The target is a C-type lectin domain-containing protein from Mytilus: MTSLFVSIRTKENNVNGAKFAIENGKRVVASTYSTDEFAATKVMCAMMCISDEKCCEASYNHLTLTCRLDTSENCCVTMETVDGWEAIEKDKYVSESVCTGCISYGTSFYKITNDSKSWNQAKLSCEVLGGKLLVAETAKENCFIKNELLARNTVDGYWLGGYSFYKNGSFEWISNPGQPMTYSDMHPSQPNAPTSERCLIYWKDFGYAWGDGTCYVKLPYVCEFVKT

The starting design is a 92-residue minibinder: MTEEEILLLLLLLAEAEALAESSSSGGARNVEVIISDDKDDPEEFIIRFTITPDGEIEIYYNPKALKKFLKLVKKANKGLPKDEKYPIDALR

Backbone model:
């Protein structure tokens, strides 16, 4: 343990905490919500992000000493693969103690599967594991999942927990039937077959926005587990 | 803090991060830095951060102290030419 003492004159005892995951080879895409600033170290870049309540994500280049801070609305931050950069992702971490290969965000753990199942078998698979097919009721949660799917970018679609009970293109979460969705990421061209495609998919062709799909098609899927 | 103390702190932070970047076959990389206004009472720390063995950054901080610290760092860097903004480049 290495300790450094520096005198800064303050008497306040209020202390906050923050955790960051570091991902090599990823950078925040430049936008009107991002700024590039000098930072001596990646810890300094992380400090700059937590000091600004609007900062959602950061990325750091140790060769140019550049800290990119992003304040995107709803924290839906787009990432790109760039050598020499590291993503500094607030509140993201990997946990093996709750479920194998799960990722953590907020109050939930998520499993993005490699195996493919029909929608009904995917639902049952998540339930057997002690969770449910993903319910993405906020833009922030949905954006986190979409960014993980975009980073993989290997399959045409992923199942999530939306279902059309009335065959009319209206979707409800299977785990909370009778309640309309308060948030939707349905692509404008979707649903395109509302009487026959009743299961909600993240579609690769739409940048993993939502669409309707034929429930017996085998796809990988996303399970959600709530932290207890 | 003076500008010289801030620049020295930035050098020490860079050295602490370099130590934490030991090879993947090395031991734990639990590096802790404490910034406090009283070296005899470390429980009155303002900013404490660690780099955990799994490579994550943990920061415990007083929000007002963190904003003040970052403002001082920005001021210290403002008066330097671009190629001299950070002494680490001179140490490479």
């Amino acid at each position: 343990m290495t300790s450094l003492f520096v005198s800064i004159r303050t008497k306040e005892n209020n202390v906050n905490g923050a955790k960051f995951a570091i991902e090599n080879g990823k950078r925040v895409v430049a936008s009107t919500y991002s700024t590039d600033e000098f930072a001596a170290t990646k810890v300094m870049c992380a400090m700059m992000c937590i000091s600004d309540e609007k900062c959602c994500e950061a990325s750091y280049n140790h060769l140019t000493l550049t800290c990119r801070l992003d304040t995107s609305e709803n924290c839906c931050v787009t990432m790109e693969t760039v050598d020499g950069w590291e993503a500094i992702e607030k509140d993201k971490y990997v946990s093996e103690s709750v479920c194998t290969g799960c990722i953590s965000y907020g109050t939930s753990f998520y499993k993005i599967t490699n195996d493919s199942k029909s929608w009904n078998q995917a639902k049952l698979s998540c339930e057997v594991l002690g969770g449910k097919l993903l319910v993405a009721e906020t833009a922030k949660e949905n954006c986190f999942i979409k960014n993980e799917l975009l980073a993989r970018n290997t399959v045409d679609g992923y199942w999530l927990g939306g279902y059309s009970f009335y065959k009319n293109g209206s979707f409800e979460w299977i785990s909370n039937p009778g309640q309309p969705m308060t948030y939707s990421d349905m692509h404008p061209s979707q649903p395109n077959a509302p009487t026959s495609e009743r299961c909600l998919i993240y579609w690769k062709d739409f940048g993993y926005a939502w669409g309707d799909g034929t429930c017996y098609v085998k796809l990988p899927y996303v399970c959600e587990f709530v932290k207890t | 803090m003076t500008e010289e103390e801030i620049l020295l702190l930035l050098l020490l932070l860079a050295e602490a991060e370099a130590l934490a970047e030991s090879s993947s076959s090395g031991g734990a990389r639990n590096v802790e830095v404490i910034i406090s206004d009283d070296k005899d009472d470390p429980e009155e720390f303002i900013i404490r951060f660690t780099i955990t063995p799994d490579g994550e950054i943990e920061i415990y901080y007083n929000p007002k102290a963190l904003k003040k610290f970052l403002k001082l760092v920005k001021k210290a860097n403002k008066g330097l030419p671009k190629d001299e903004k950070y002494p680490i480049d001179a140490l490479r």

The site spans the target's N-terminal segment, its strand around Asn16 to Phe20, and a helix bearing the hydrophobic Val43, Met44, Met47, Met48 and Ile50. All structures and binding changes here are computed predictions, not measurements.

Each variant is compared with the template, the best design so far. Substitutions are always in the binder, and target residues are labelled as such.

Q: Any binding penalty from Leu12 to Met, Ile59 to Val and Lys67 to Arg?

A: Yes, a predicted penalty. In the template, Leu12 touches target Leu4, Lys67 touches target Ser51, and Ile59 nestles against target Phe20, Ala46 and Ile50. Valine may underfill that patch, but the variant cannot be placed reliably, and no substitution is isolated.

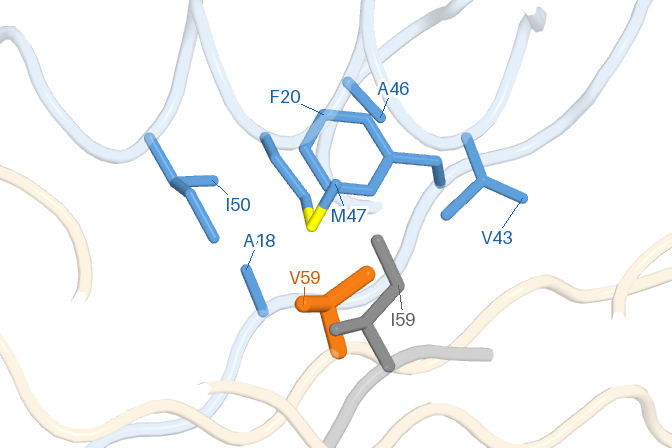
Ile59 to Val near target Phe20, Ala46 and Ile50, with the old side chain gray, the new orange and target residues blue. Throughout, dashed lines are the polar contacts of just the one model drawn; the text follows the consensus of the predictions, so the two can differ.

Q: Might Glu32 to Lys with Gly55 to Ala be expected to bind more poorly?

A: Yes, poorer binding is expected. Glu32 lies against target Met1, and Gly55 grazes target Ile22. Charge reversal or lost backbone freedom could matter, but the variant's placement is too uncertain to tell.

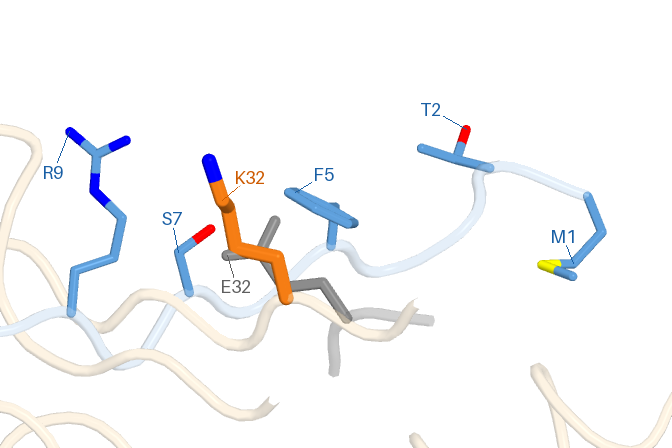
Glu32 to Lys, with target Met1, Thr2 and Phe5.

Q: Is Lys39 to Ile enhancing, neutral or detrimental for affinity?

A: About neutral, as modelled. Lysine's contact with target Phe5 gives way to a light touch on target Ser7. Binder Asn30 gains a backbone hydrogen bond with target Thr2 while binder Glu32 leaves target Met1, so the changes may cancel. The template stays.

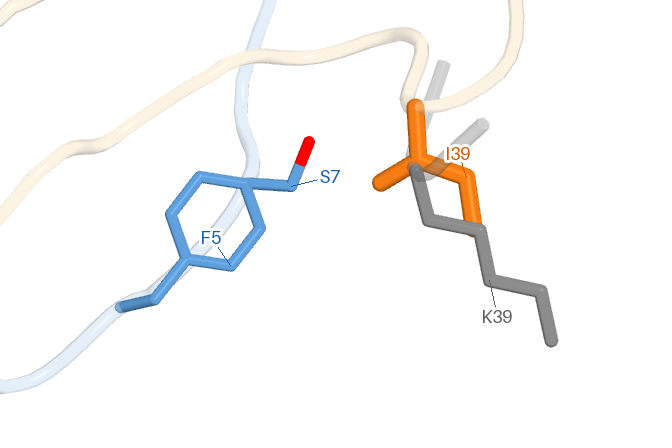
Lys39 to Ile, with target Phe5 and Ser7.

Q: Does Pro42 to Asp disrupt association with the target?

A: No, predicted association is essentially unaffected. This loop position only skims the surface, at target Phe5 before and target Arg9 after. Some binder strand contacts with target Met1 and Val6 disappear without evident cost. The substitution is not kept.

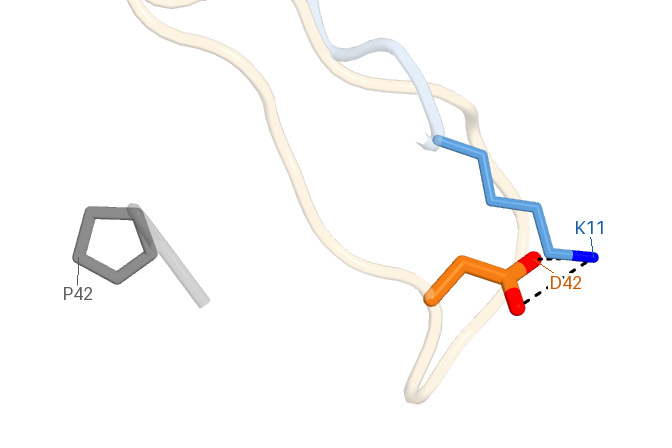
Pro42 to Asp near target Lys11, with the old binder overlaid on the new pose.

Q: Any binding benefit from Ile35 to Val with Asn62 to Thr?

A: None; the pair is a predicted liability. Ile35 rests on target Val6 and Ile8, while Asn62 hydrogen-bonds to the backbone of target Glu12 and Asn14. Either shorter side chain might fail to reach, though no dependable complex emerges to show it.

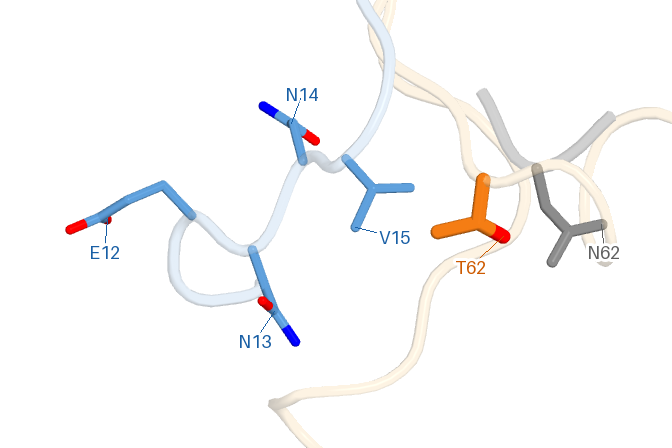
Asn62 to Thr, with target Glu12 through Val15.

Q: Does Leu13 to Ile push affinity up or down?

A: Up, by prediction, and this variant becomes the template. The residue, in the binder's first helix, shifts from target Met44 to target Thr41. Isoleucine stays hydrophobic but branches nearer the backbone, which may fit better here, even though some contacts with the target's N-terminal segment are lost.

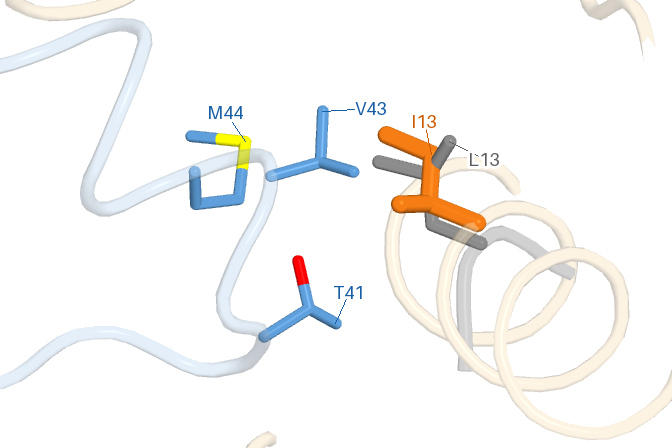
Leu13 to Ile, with target Thr41, Val43 and Met44.

Q: Any binding penalty from Leu10 to Val with Lys82 to Leu?

A: None; it is a predicted bonus, and both join the template. Leu10 presses on target Ala40 and Met44, whereas valine only brushes target Ala40 and Thr41. Loop residue 82, previously without a stable partner, now meets target Phe38. Leucine against an aromatic ring plausibly helps, but neither substitution is tested alone.

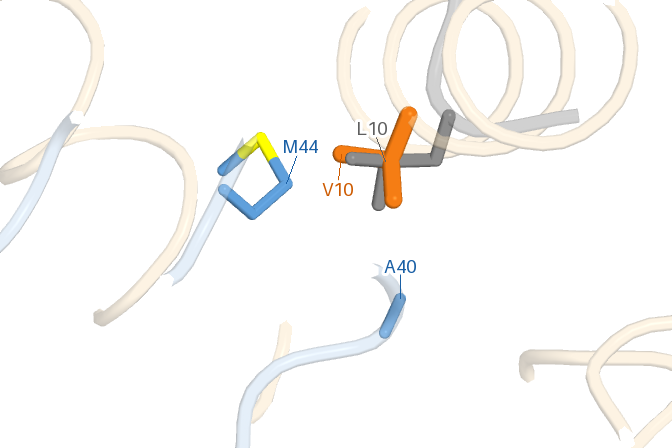
Leu10 to Val, with target Ala40 and Met44.

Q: Might Asn30 to Val with Arg92 to Lys weaken binding?

A: Yes, weaker binding is expected. Arg92 lies against target Leu63 and hydrogen-bonds to its backbone. Lysine keeps neither contact, perhaps for want of arginine's reach. Residue 30 stays peripheral, moving from target Met1 and Thr2 to target Ser3 and Leu4, and may share the blame.

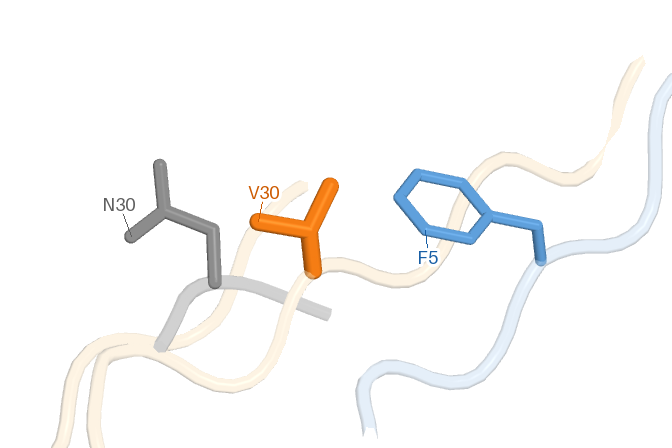
Asn30 to Val near target Phe5, with the old binder overlaid on the new pose.

Q: Are Leu9 to Ala, Ile46 to Pro and Gly55 to Lys together enhancing, neutral or detrimental?

A: Detrimental to predicted affinity. Residue 9 loses its faint contact with target Val6, and residue 46 moves from target Ile8 to target Thr10. Lys55 gains a backbone hydrogen bond with target Ile22, but proline suits strands poorly and may offset that gain.

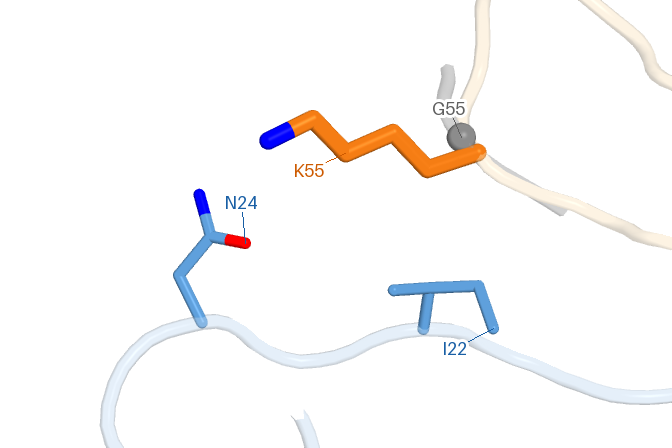
Gly55 to Lys, with target Ile22 and Asn24.

Q: Does Glu44 to Lys disrupt association?

A: Yes, modelled association weakens. This loop residue gives up a glancing contact with target Asn13, and binder Ile59 loses touch with target Met47. The cost may therefore be indirect.

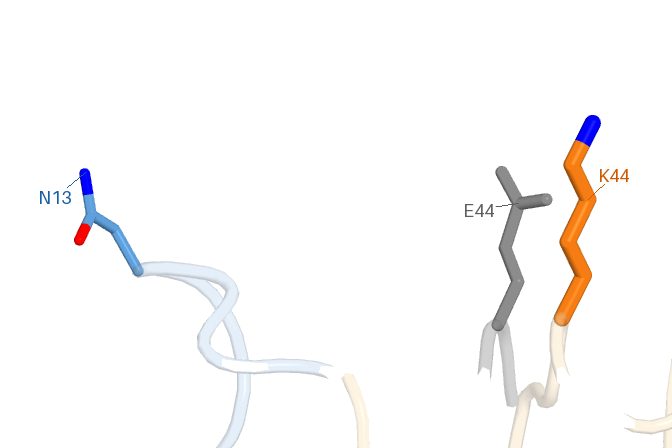
Glu44 to Lys, with target Asn13.

Q: Any binding benefit from Pro42 to Thr with Ile59 to Trp?

A: None; it is a large predicted liability, with no reliable placement on the target. Pro42 has no lasting contact, whereas Ile59 fits among target Phe20, Ala46, Met47 and Ile50. Since position 42 tolerates aspartate in an earlier template, crowding by the bulky tryptophan is the likelier cause.

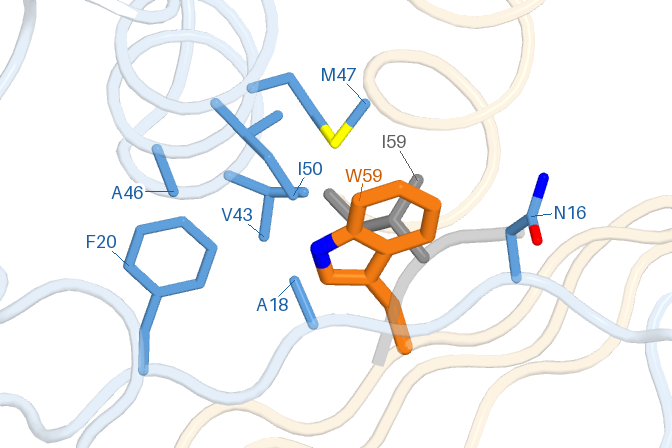
Ile59 to Trp, with target Phe20, Ala46, Met47 and Ile50.

Q: Which way do Glu44 to Gln and Leu91 to Ser push affinity?

A: Down, in the prediction. Residue 44 loses its light touch on target Asn13, and residue 91 lets go of target Ala40 and Leu65. Small, polar serine probably covers that nonpolar patch poorly, though either substitution could contribute.

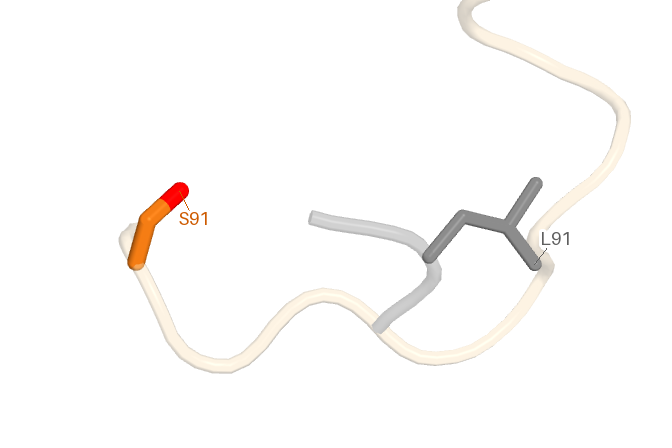
Leu91 to Ser, with the old binder overlaid on the new pose.

Q: Any binding penalty from Leu70 to Ala?

A: Yes, a large predicted penalty. Leu70 reaches from the binder's second helix to target Met47 and Met48. With alanine no trustworthy complex forms in the model, suggesting that hydrophobic bulk against these methionines anchors the interface.

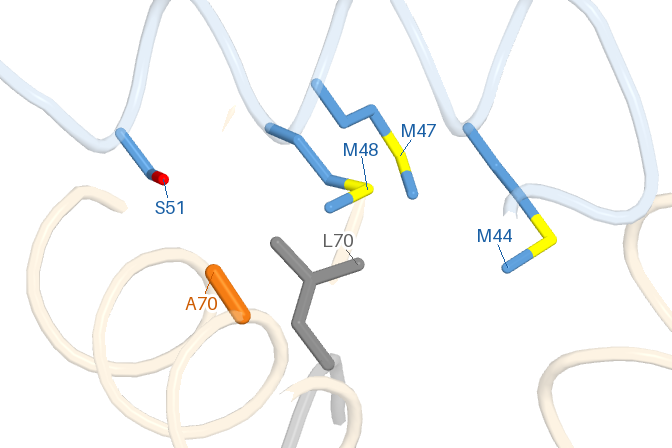
Leu70 to Ala, with target Met44, Met47, Met48 and Ser51.

Q: Might Leu12 to Glu, Glu44 to Lys and Tyr60 to Leu give poorer binding?

A: No, better binding is expected, and all three enter the template. Glu12 settles against target Leu4, which leucine only grazes. Lys44 loses touch with target Asn13, and Leu60 skims target Val15 through Gly17, where tyrosine rests on that glycine.

Elsewhere, binder Ile34 and Lys68 gain hydrogen bonds to the backbone of target Thr2 and Arg9 respectively, so a firmer hold on the N-terminal segment may explain the gain. Glu44 to Lys alone is unfavorable, so the other substitutions presumably outweigh or alter its effect.

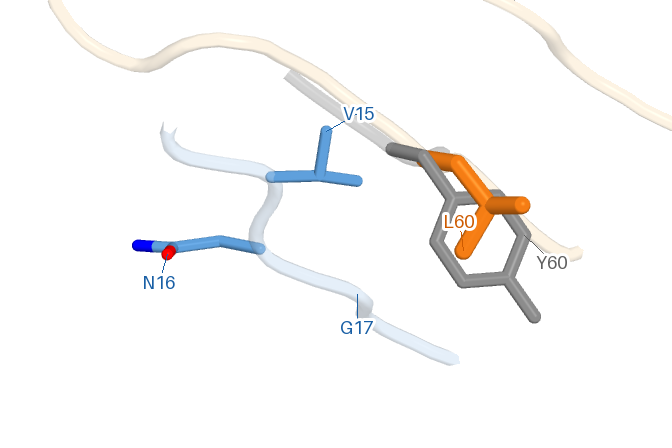
Tyr60 to Leu, with target Val15, Asn16 and Gly17.

Q: How does Phe45 to Asp rate: enhancing, neutral or detrimental?

A: Detrimental to computed affinity. The loop phenylalanine covers target Val15, a nonpolar contact that charged aspartate does not replace. Backbone hydrogen bonds from binder Ile34 and Ser36 to target Thr2 and Leu4 also vanish.

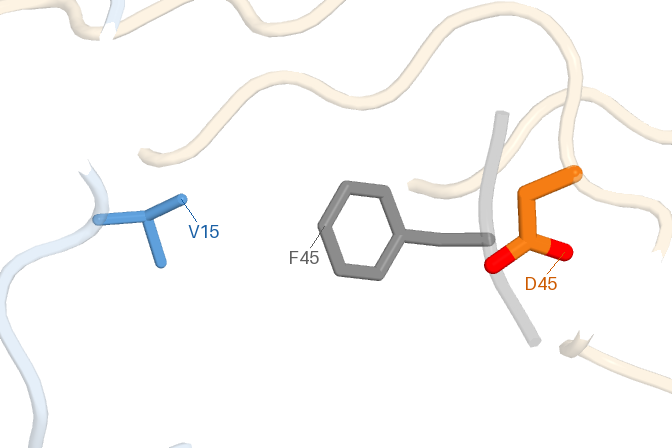
Phe45 to Asp, with target Val15.

Q: Does Asp83 to Ser disrupt association?

A: Yes, predicted association suffers. Neither side chain holds a steady contact from this loop, and although binder Met1 leaves target Ser7, the contacts do not really explain the result.

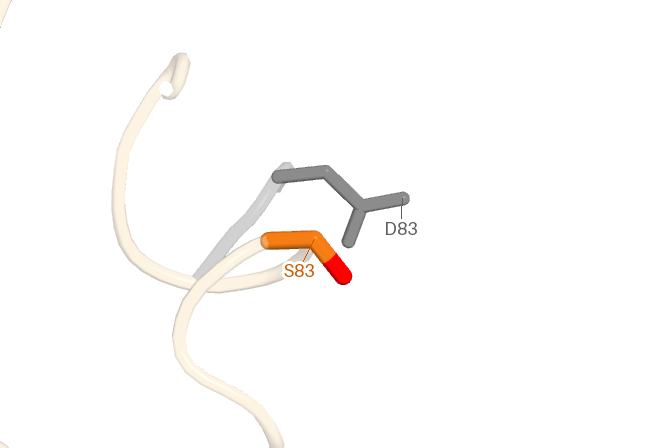
Asp83 to Ser in close-up.

Q: Any binding benefit from Pro87 to Ile?

A: None; predicted binding falls sharply. Unlike proline, isoleucine reaches target Ala40 and Leu65, yet binder Ile34 and Ser36 lose backbone bonds to target Thr2 and Leu4. Proline's rigidity may set a loop shape that matters more than the added contact.

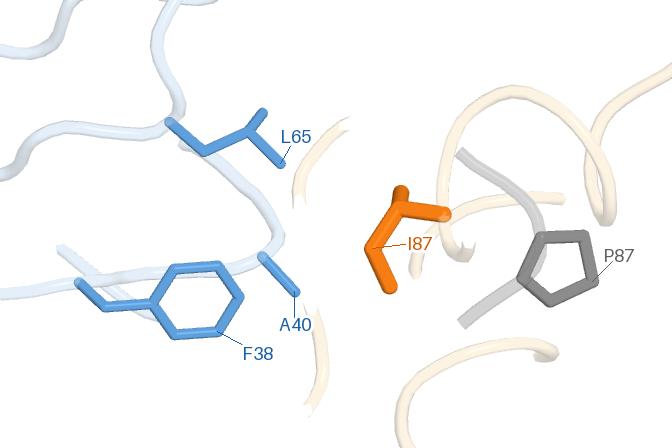
Pro87 to Ile, with target Phe38, Ala40 and Leu65.

Q: Would you expect Phe45 to Asp with Ile88 to Pro to move affinity up or down?

A: Far down, as computed. Residue 45 trades its hold on target Val15 for a faint touch on target Thr10, and contacts along the target's N-terminal segment rearrange. The drop exceeds that of Phe45 to Asp alone. Residue 88 has no stable target contact either way, so proline may distort the binder's loop.

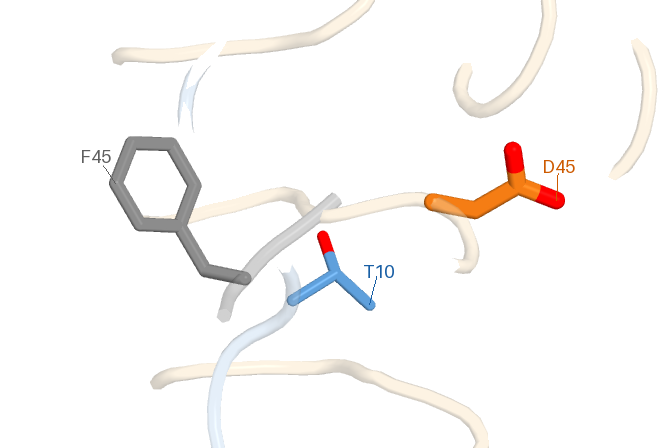
Phe45 to Asp near target Thr10, with the old binder overlaid on the new pose.

The best design carries Leu10 to Val, Leu12 to Glu, Leu13 to Ile, Glu44 to Lys, Tyr60 to Leu and Lys82 to Leu. It has a confidently modelled interface and is predicted to bind far better than the start: MTEEEILLLVLEIAEAEALAESSSSGGARNVEVIISDDKDDPEKFIIRFTITPDGEIEILYNPKALKKFLKLVKKANKGLPLDEKYPIDALR

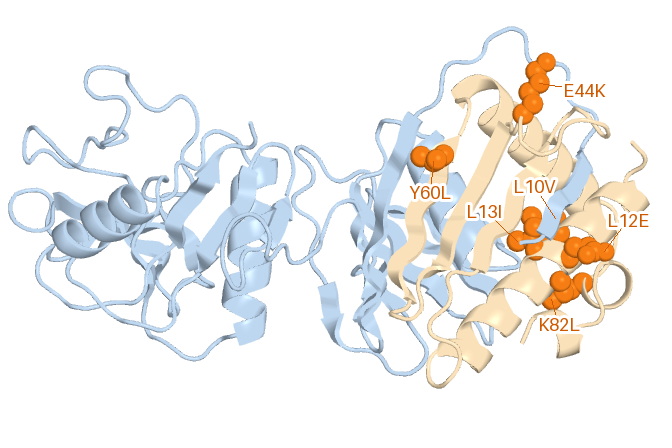
The final complex, with the target pale blue, the binder pale orange and side chains that differ from the start as orange spheres.

The predictions favor a binder that pairs backbones with two target segments: binder residues 32, 34 and 36 with target Thr2, Leu4 and Val6, and binder residues 57, 59 and 61 with target Phe20, Ala18 and Asn16. They also favor hydrophobic cover for the target helix, most clearly leucine at binder position 70 and probably a medium-sized isoleucine at 59.

Around this core, the binder fares best with isoleucine at 13, phenylalanine at 45, aspartate at 83 and proline at 87. Combined substitutions give less direct support for leucines at 82 and 91, and for Asn62 and Arg92 as hydrogen-bond partners of the target backbone.

The predictions argue against shrinking or overfilling the core, putting polar side chains on nonpolar patches, and adding prolines at binder positions 46 or 88, though those prolines are tested only in combination. An extra contact is no guarantee of better predicted binding.